Interviewer: The target is a RelE/StbE replicon stabilization toxin.

Its sequence is MEITPLSDFQIAETQTFQKAKTKLDDKLYKKITNIAYPQLRINPFFGHNIKKLKGEFEGVYRYRFGNYRLFYTIEKEKIIVAILDIKHRQKAYD

The starting antibody Fv is VH: QVQLVQSGAEVKKPGASVKVSCKASGYTFTSHDMNWVRQAPRQGLEWMGMIDPYSGVYRYAQKFKDRVTMTRDTSTSTVYMELSSLRSEDTAVYYCARADNEDGSLKLDYWGQGTLVTVSS VL: DIVMTQTPLSLSVTPGQPASISCRSSESLLDYDGENLLYWYLHKPGQPPQLLIYLASNRASGVPDRFSGSGSGTDFTLKISRVEAEDVGVYYCMQAYQVSLTFGGGTKVEIK

In silico complex, binder last:
Amino acid sequence: MEITPLSDFQIAETQTFQKAKTKLDDKLYKKITNIAYPQLRINPFFGHNIKKLKGEFEGVYRYRFGNYRLFYTIEKEKIIVAILDIKHRQKAYD
Amino acid sequence: QVQLVQSGAEVKKPGASVKVSCKASGYTFTSHDMNWVRQAPRQGLEWMGMIDPYSGVYRYAQKFKDRVTMTRDTSTSTVYMELSSLRSEDTAVYYCARADNEDGSLKLDYWGQGTLVTVSS
Amino acid sequence: DIVMTQTPLSLSVTPGQPASISCRSSESLLDYDGENLLYWYLHKPGQPPQLLIYLASNRASGVPDRFSGSGSGTDFTLKISRVEAEDVGVYYCMQAYQVSLTFGGGTKVEIK
Repeated sequence: MEITPLSDFQIAETQTFQKAKTKLDDKLYKKITNIAYPQLRINPFFGHNIKKLKGEFEGVYRYRFGNYRLFYTIEKEKIIVAILDIKHRQKAYD
Repeated sequence: QVQLVQSGAEVKKPGASVKVSCKASGYTFTSHDMNWVRQAPRQGLEWMGMIDPYSGVYRYAQKFKDRVTMTRDTSTSTVYMELSSLRSEDTAVYYCARADNEDGSLKLDYWGQGTLVTVSS
Repeated sequence: DIVMTQTPLSLSVTPGQPASISCRSSESLLDYDGENLLYWYLHKPGQPPQLLIYLASNRASGVPDRFSGSGSGTDFTLKISRVEAEDVGVYYCMQAYQVSLTFGGGTKVEIK
């Protein structure tokens, strides 16, 4: 399955993420929107901070930044990155 | 032990295509991206592109995007690189190289033995 | 694409003497988390390339401590404190700040 060139992905924040977001300080959310989201819009599949999860989480991706892990899925045919959740790295290891 | 074993050397004429294989063993094939890097005689290393064996999604270097195709077969743990419209400057040793994503870096930690492709008339 | 420029193109070194290789990038390789996404490889004749240094300064497993990497942003250096015969080959820097990965042009190290 091939990446369609020239289209930026749209970011869609899920209801689960919206709940998690209310517990983040504004500086952290600005880092997410200013650093992580631009990279994910261009290429959600490959990057130095991107890991593909295995097992029961197959199809879920993790974007690492600082002490946090941003979890998302990709709806390739709709060109959408769905932001699922954010966790501190200590709590993300389960 | 991680091992990447490539197909054997090839001799091609200009305008032909070549398909090089890279069989992985010793790890979960779909857990790491695979890269292709070549070296022409008296030249440096040149990244050609990468493929995610889990999804089949790929990214090509701009120089090669119109001539290269990267695929995989999860049933045989094998990735392929096909280069079309070959020219004499495509004479090179072609390597597959696994990316290590565990610490969030894209270091190329294991490399295949290389496949010499010679393009001559 | 990020252009990686290495200097010198070649070094001829007396055994036991130090060597220093420079790598410069057209854009900063420093990510938001403070990591420099710069890697060093050694390509010995007849062998595939091998990873020496990752994230600018960390030695890969099995790499002797006579190899060290340093630098930040756009300027990076690989040093060999005492060159040995087995260190002969071509050294490449590589950036992984972007995917399109790019290598420097290489620095050939040989014994004189």

Where on the toxin does it sit?

Designer: Mostly on a loop carrying Phe45, Phe46, Gly47 and His48, flanked by the positively charged Lys51, Lys52, Lys54 and Arg64. Every structure and binding outcome here is computed, not measured. I mark antibody residues HC for heavy chain or LC for light chain, numbered sequentially along each. The template is the best design so far.

Interviewer: Trial 1 changes HC isoleucine 51 to leucine and aspartate 52 to serine. What happens?

Designer: The pair is predicted to weaken binding. In the template, HC Asp52 lies against the target's Phe46 and Lys52, while HC Ile51 only grazes Phe46. Removing a negative charge beside a lysine may be costly, but the variant has no reliable pose to inspect.

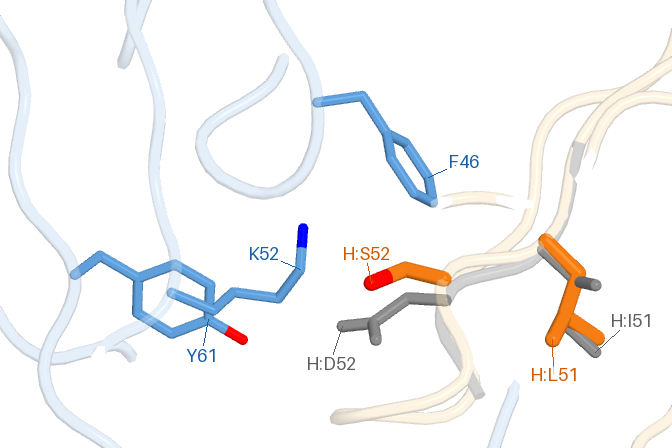
HC isoleucine 51 to leucine and aspartate 52 to serine are overlaid on the template's pose, with old side chains gray, new ones orange, and target Phe46, Lys52 and Tyr61 blue. In every panel, a dashed line is a polar contact in that particular model; a bond that most other predictions lack is treated as absent in the text.

Interviewer: What about HC tyrosine 54 to lysine with glycine 104 to aspartate?

Designer: That variant is less likely to bind, by the model. HC Tyr54 rests on target Glu58 and Gly59, and HC Gly104 skims His48, Asn49 and Arg64. Losing the ring or glycine's flexibility could matter, though the new contacts are uncertain.

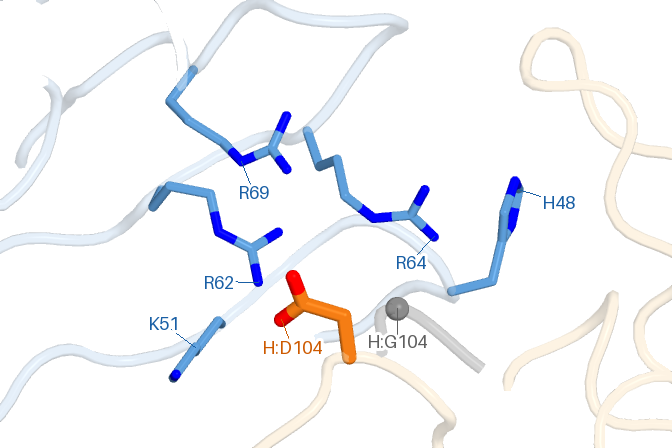
HC glycine 104 to aspartate is shown with target His48, Lys51 and Arg64.

Interviewer: Trial 3 takes HC arginine 59 to serine and asparagine 101 to aspartate.

Designer: Together they are predicted to be harmful. HC Arg59 leans on target Phe46, which serine may be too short to reach, and HC Asn101 brushes Ile50 and Lys52. Without a dependable pose, neither substitution can be singled out.

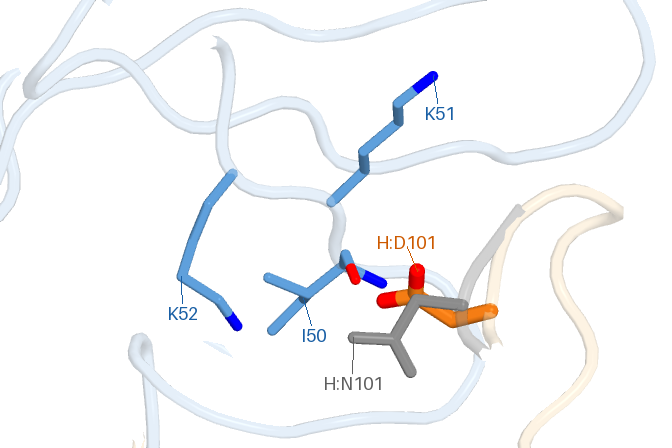
HC asparagine 101 to aspartate is overlaid on the template's pose beside target Ile50, Lys51 and Lys52.

Interviewer: And HC valine 57 to phenylalanine with tyrosine 58 to threonine?

Designer: These are predicted to weaken binding, so the start remains the template. HC Val57 nestles against target Ile3, Phe45 and Phe46, and HC Tyr58 against Glu2. Phenylalanine might crowd that hydrophobic patch, but the variant cannot be placed with confidence.

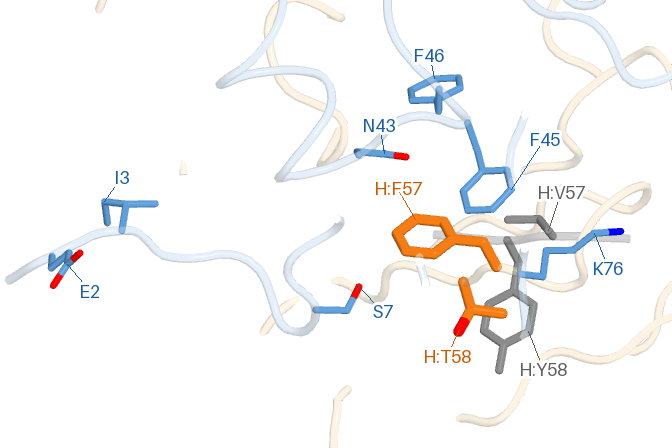
HC valine 57 to phenylalanine and tyrosine 58 to threonine appear with target Glu2, Ile3, Phe45 and Phe46.

Interviewer: Trial 5 changes HC serine 31 to tyrosine and serine 55 to methionine.

Designer: This is predicted to strengthen binding, and both substitutions join the template. HC Tyr31 keeps serine's contact with target Lys54, reaches Glu58 and hydrogen-bonds to the Gly55 backbone. HC Ser55 hardly meets the target, whereas Met55 lies against its Phe45 and Lys76, with a backbone hydrogen bond to that lysine. Nearby, HC Tyr58 gains a backbone pairing with target Ile3. The larger side chains plausibly fill space the serines leave empty.

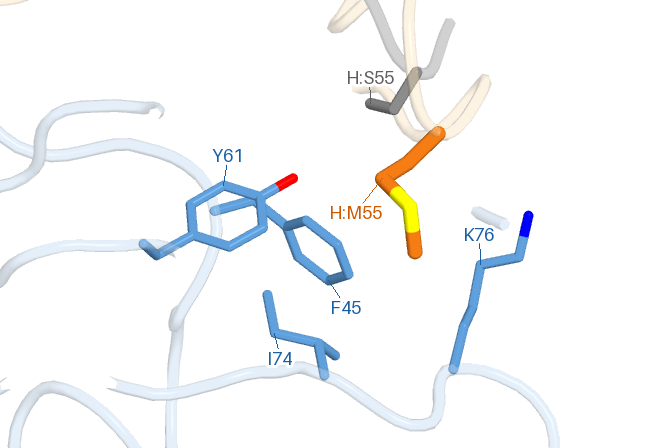
HC serine 55 to methionine is shown with target Phe45, Tyr61, Ile74 and Lys76.

Interviewer: How about HC proline 53 to tryptophan, HC asparagine 101 to glutamine and LC valine 99 to isoleucine?

Designer: By the model, that design is far less likely to bind. HC Pro53 and Asn101 only brush the target around Lys52, while LC Val99 sits against Phe46. No trustworthy pose emerges. Replacing proline with a bulky ring might distort its loop, but that is conjecture.

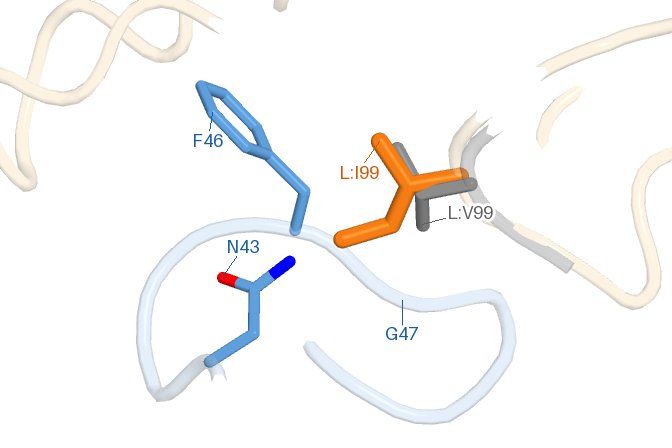
LC valine 99 to isoleucine is overlaid on the template's pose near target Asn43, Phe46 and Gly47.

Interviewer: Trial 7 pairs HC methionine 50 to isoleucine with LC leucine 37 to asparagine.

Designer: The pair is predicted to strengthen binding greatly and is carried forward. HC position 50 touches target Phe46 before and after, and LC position 37 likewise stays on His48, so the contacts don't explain the gain. Isoleucine, being branched and less flexible than methionine, might give the ring a firmer seat.

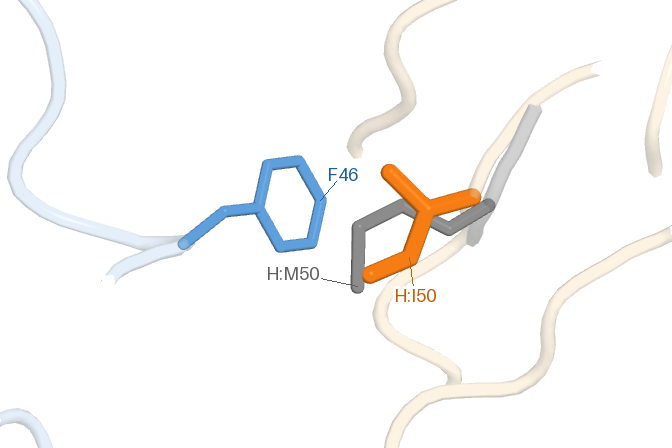
HC methionine 50 to isoleucine appears beside target Phe46.

Interviewer: What comes of LC aspartate 33 to glutamate with alanine 96 to isoleucine?

Designer: They are predicted to be harmful. LC Asp33 forms a salt bridge with target Arg64, touches Phe65 and hydrogen-bonds to the Gly66 backbone. Glutamate keeps all that and adds packing and a bond to the Phe65 backbone. LC position 96 only grazes His48 either way. The contacts leave this loss unexplained: a busier interface need not be a better one.

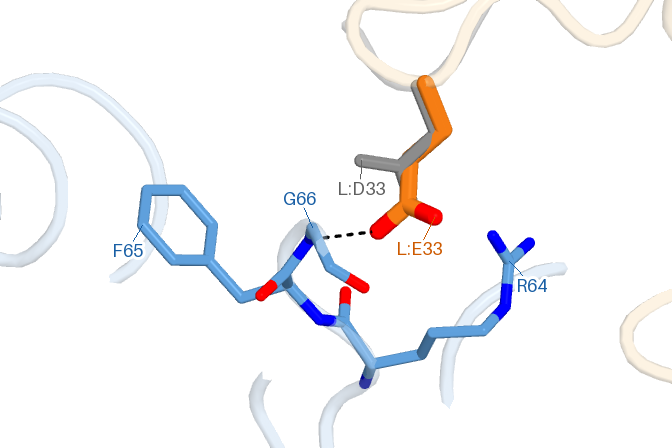
LC aspartate 33 to glutamate is shown with target Arg64, Phe65 and Gly66.

Interviewer: Trial 9 combines HC valine 57 to tryptophan, HC arginine 59 to methionine and LC tyrosine 97 to threonine.

Designer: That is predicted to weaken binding sharply. Both HC positions lose target Ile3, and HC Met59 also loses Pro5. Farther off, HC Tyr31 lets go of Gly55 and Glu58. LC Thr97 gains a backbone hydrogen bond to target His48, but the scattered losses suggest that the heavy chain shifts, perhaps to accommodate tryptophan.

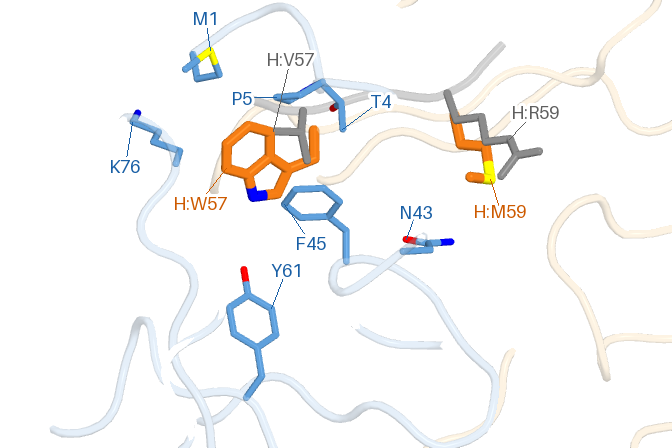
HC valine 57 to tryptophan and arginine 59 to methionine appear with target Met1, Pro5, Phe45 and Lys76.

Interviewer: And HC isoleucine 50 to methionine, aspartate 52 to asparagine and aspartate 103 to asparagine?

Designer: The set is predicted to be very harmful. In the template, HC Asp52 touches target Phe46, forms a salt bridge with Lys52 and hydrogen-bonds to Tyr61. Asparagine has a similar shape but no charge for that bridge. The new pose is uncertain, though, and the trial also replaces HC Ile50 on Phe46 and HC Asp103, which skims Arg64.

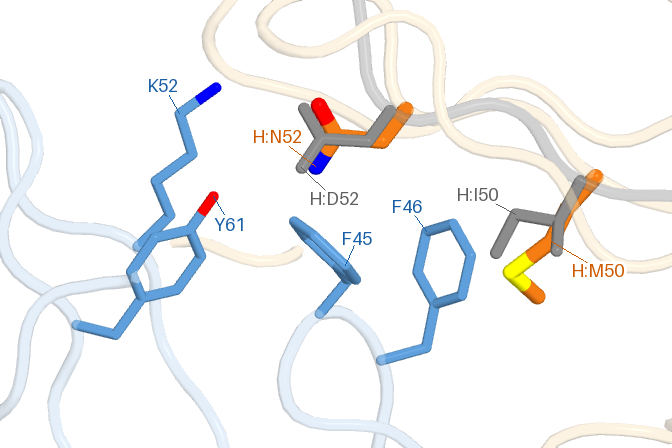
HC isoleucine 50 to methionine and aspartate 52 to asparagine are shown with target Phe46, Lys52 and Tyr61.

Interviewer: Trial 11 has HC aspartate 52 to tyrosine, HC tyrosine 58 to arginine and LC tyrosine 32 to glutamine.

Designer: It is much less likely to bind, by the model, and has no convincing pose. Besides removing the charge facing target Lys52, it replaces HC Tyr58, which lies on Met1 and Glu2, and LC Tyr32, which covers Lys31 and Ile35 and hydrogen-bonds to that lysine. Any of these could contribute.

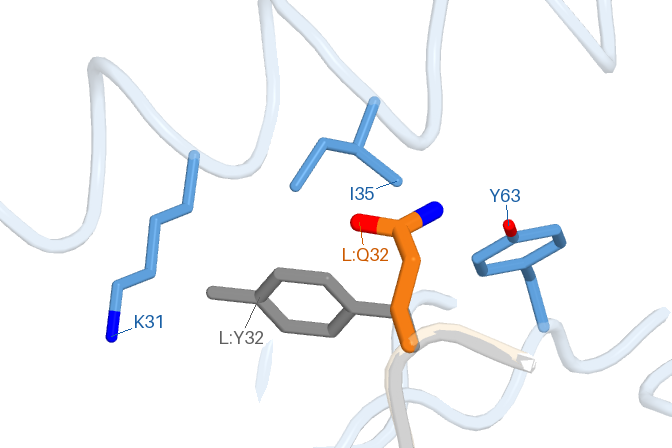
LC tyrosine 32 to glutamine is overlaid on the template's pose near target Lys31, Ile35 and Tyr63.

Interviewer: What about HC aspartate 52 to valine with tyrosine 54 to histidine?

Designer: These are predicted to weaken binding greatly. HC Val52 still touches target Phe46, but its hydrocarbon side chain loses the bonds to Lys52 and Tyr61. HC His54 leaves Glu58 and Gly59 and merely brushes Tyr61. HC Asp33 and Val57 also come off Phe46, so the damage appears to spread.

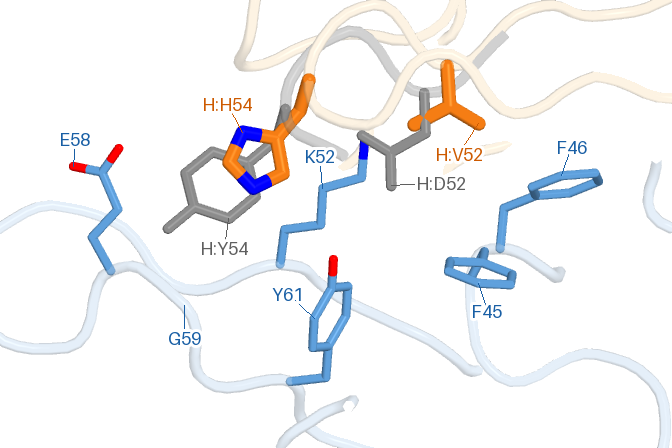
HC aspartate 52 to valine and tyrosine 54 to histidine appear with target Phe46, Lys52, Glu58 and Tyr61.

Interviewer: Trial 13 changes HC valine 57 to isoleucine and serine 105 to lysine.

Designer: The combination is predicted to be very harmful. HC Ile57 keeps target Ile3 and Phe45 but loses Met1, Phe46 and Lys76, and neighbouring HC Tyr58 loses its backbone pairing with Met1 and Ile3. HC Lys105 bonds to the target's Ile50 backbone, where serine only grazes His48, but HC Leu106 slips off His48. Even slight extra bulk at HC position 57 may be too much, although lysine could be responsible.

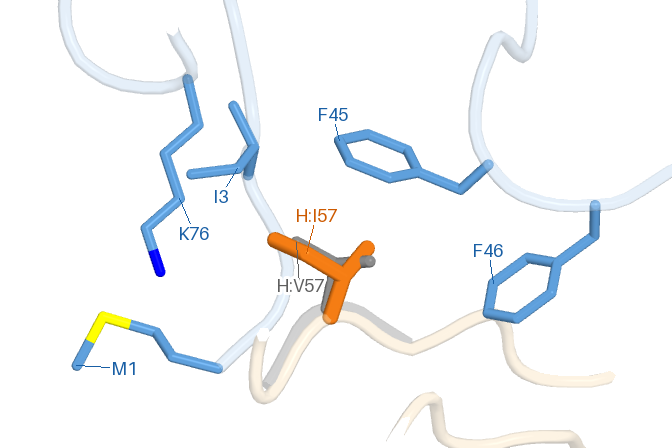
HC valine 57 to isoleucine is shown with target Met1, Ile3, Phe45, Phe46 and Lys76.

Interviewer: And HC aspartate 33 to arginine with isoleucine 50 to threonine?

Designer: By the model, this variant is far less likely to bind. Both positions still touch target Phe46, and HC Arg33 hydrogen-bonds to the Phe45 backbone, but aspartate's salt bridge with Lys52 is gone. A positive charge probably suits that lysine poorly, and threonine offers Phe46 less hydrophobic surface.

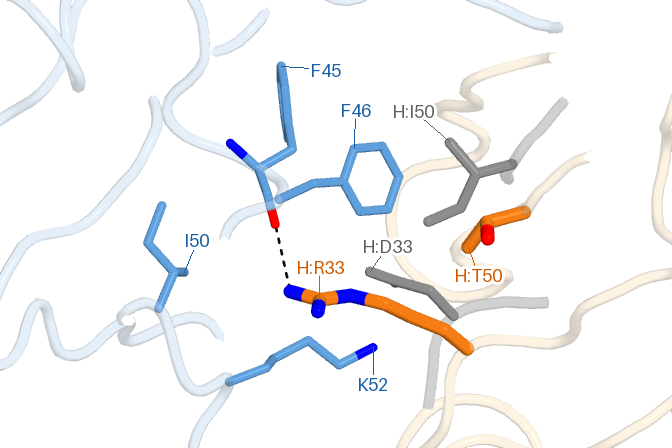
HC aspartate 33 to arginine and isoleucine 50 to threonine appear with target Phe45, Phe46 and Lys52.

Interviewer: Trial 15 takes HC glutamate 102 to aspartate, HC serine 105 to tryptophan and LC asparagine 37 to leucine.

Designer: These are predicted to be helpful, and all enter the template. HC Glu102 scarcely reaches target Lys51, whereas Asp102 makes a backbone hydrogen bond to it and a salt bridge with Lys54. HC Trp105 spreads over target His48 and Arg64, flat groups that suit an aromatic ring. LC position 37 stays on His48. Leucine's return hints that asparagine is dispensable there, though no substitution is isolated.

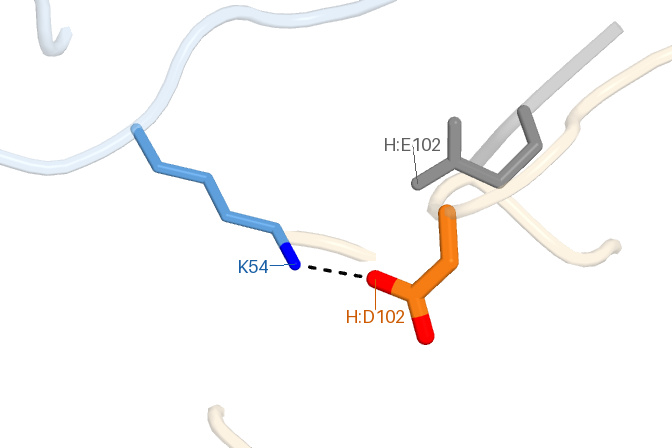
HC glutamate 102 to aspartate is shown beside target Lys54, with the old binder overlaid on the new pose.

Interviewer: What about HC aspartate 52 to methionine, HC valine 57 to phenylalanine and LC leucine 37 to glutamine?

Designer: They are predicted to weaken binding severely, and the template stands. Methionine cannot reproduce aspartate's bonds to target Lys52 and Tyr61, phenylalanine may crowd the patch around Ile3 and Phe45, and glutamine alters a contact with His48. These remain inferences, since the pose is unresolved.

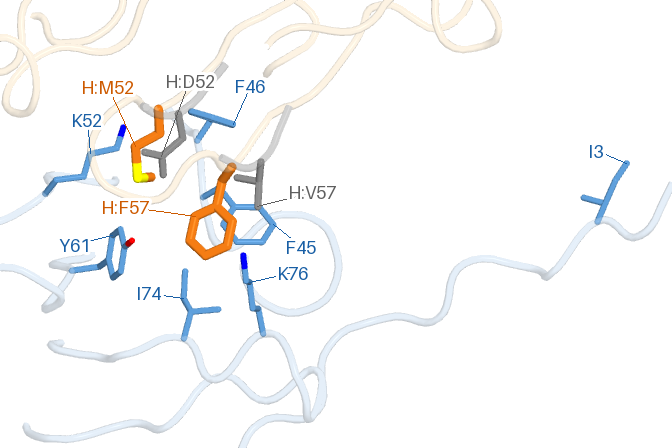
HC aspartate 52 to methionine and valine 57 to phenylalanine appear with target Ile3, Phe45, Phe46, Lys52 and Tyr61.

Interviewer: Which design ranks highest overall?

Designer: The one from trial 15, which is far more likely to bind than the start, by the model. It carries HC Tyr31, Ile50, Met55, Asp102 and Trp105, with the starting light chain.

Its sequence is VH: QVQLVQSGAEVKKPGASVKVSCKASGYTFTYHDMNWVRQAPRQGLEWMGIIDPYMGVYRYAQKFKDRVTMTRDTSTSTVYMELSSLRSEDTAVYYCARADNDDGWLKLDYWGQGTLVTVSS VL: DIVMTQTPLSLSVTPGQPASISCRSSESLLDYDGENLLYWYLHKPGQPPQLLIYLASNRASGVPDRFSGSGSGTDFTLKISRVEAEDVGVYYCMQAYQVSLTFGGGTKVEIK

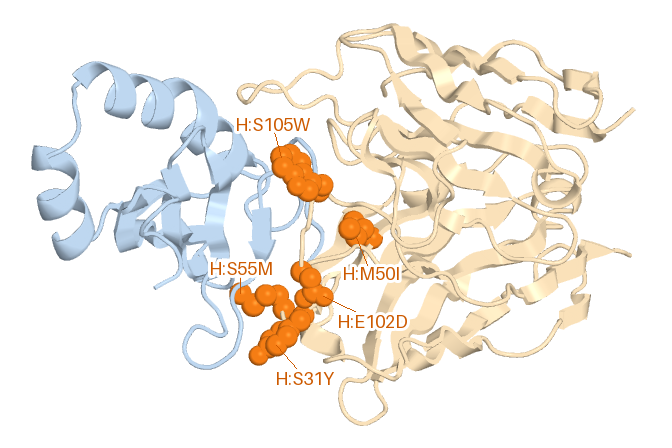
The whole final complex shows the target in pale blue and the binder in pale orange, with side chains that differ from the start as orange spheres.

Interviewer: So what does this target want from a binder?

Designer: The predictions favor compact hydrophobic side chains around target Phe46, namely HC Ile50, HC Val57 and LC Val99, with the long HC Arg59 alongside and HC Met55 on Phe45. They favor aspartates facing the target's positive charges: HC 33 and 52 at Lys52, HC 102 at Lys54, and LC 31 and 33 at Arg64. Aromatic residues cover the edges, with HC Tyr31 and Tyr54 near target Glu58, HC Trp105 over His48 and Arg64, and HC Tyr58 pairing its backbone with the target's N-terminus.

Interviewer: And what should be avoided?

Designer: The predictions disfavor every variant that replaces HC Asp52 or enlarges HC Val57, as well as those that replace HC Tyr54, Tyr58 or Arg59 or reverse the charge at HC position 33. Each of those substitutions comes with others, so the repeated patterns deserve more weight than any single trial.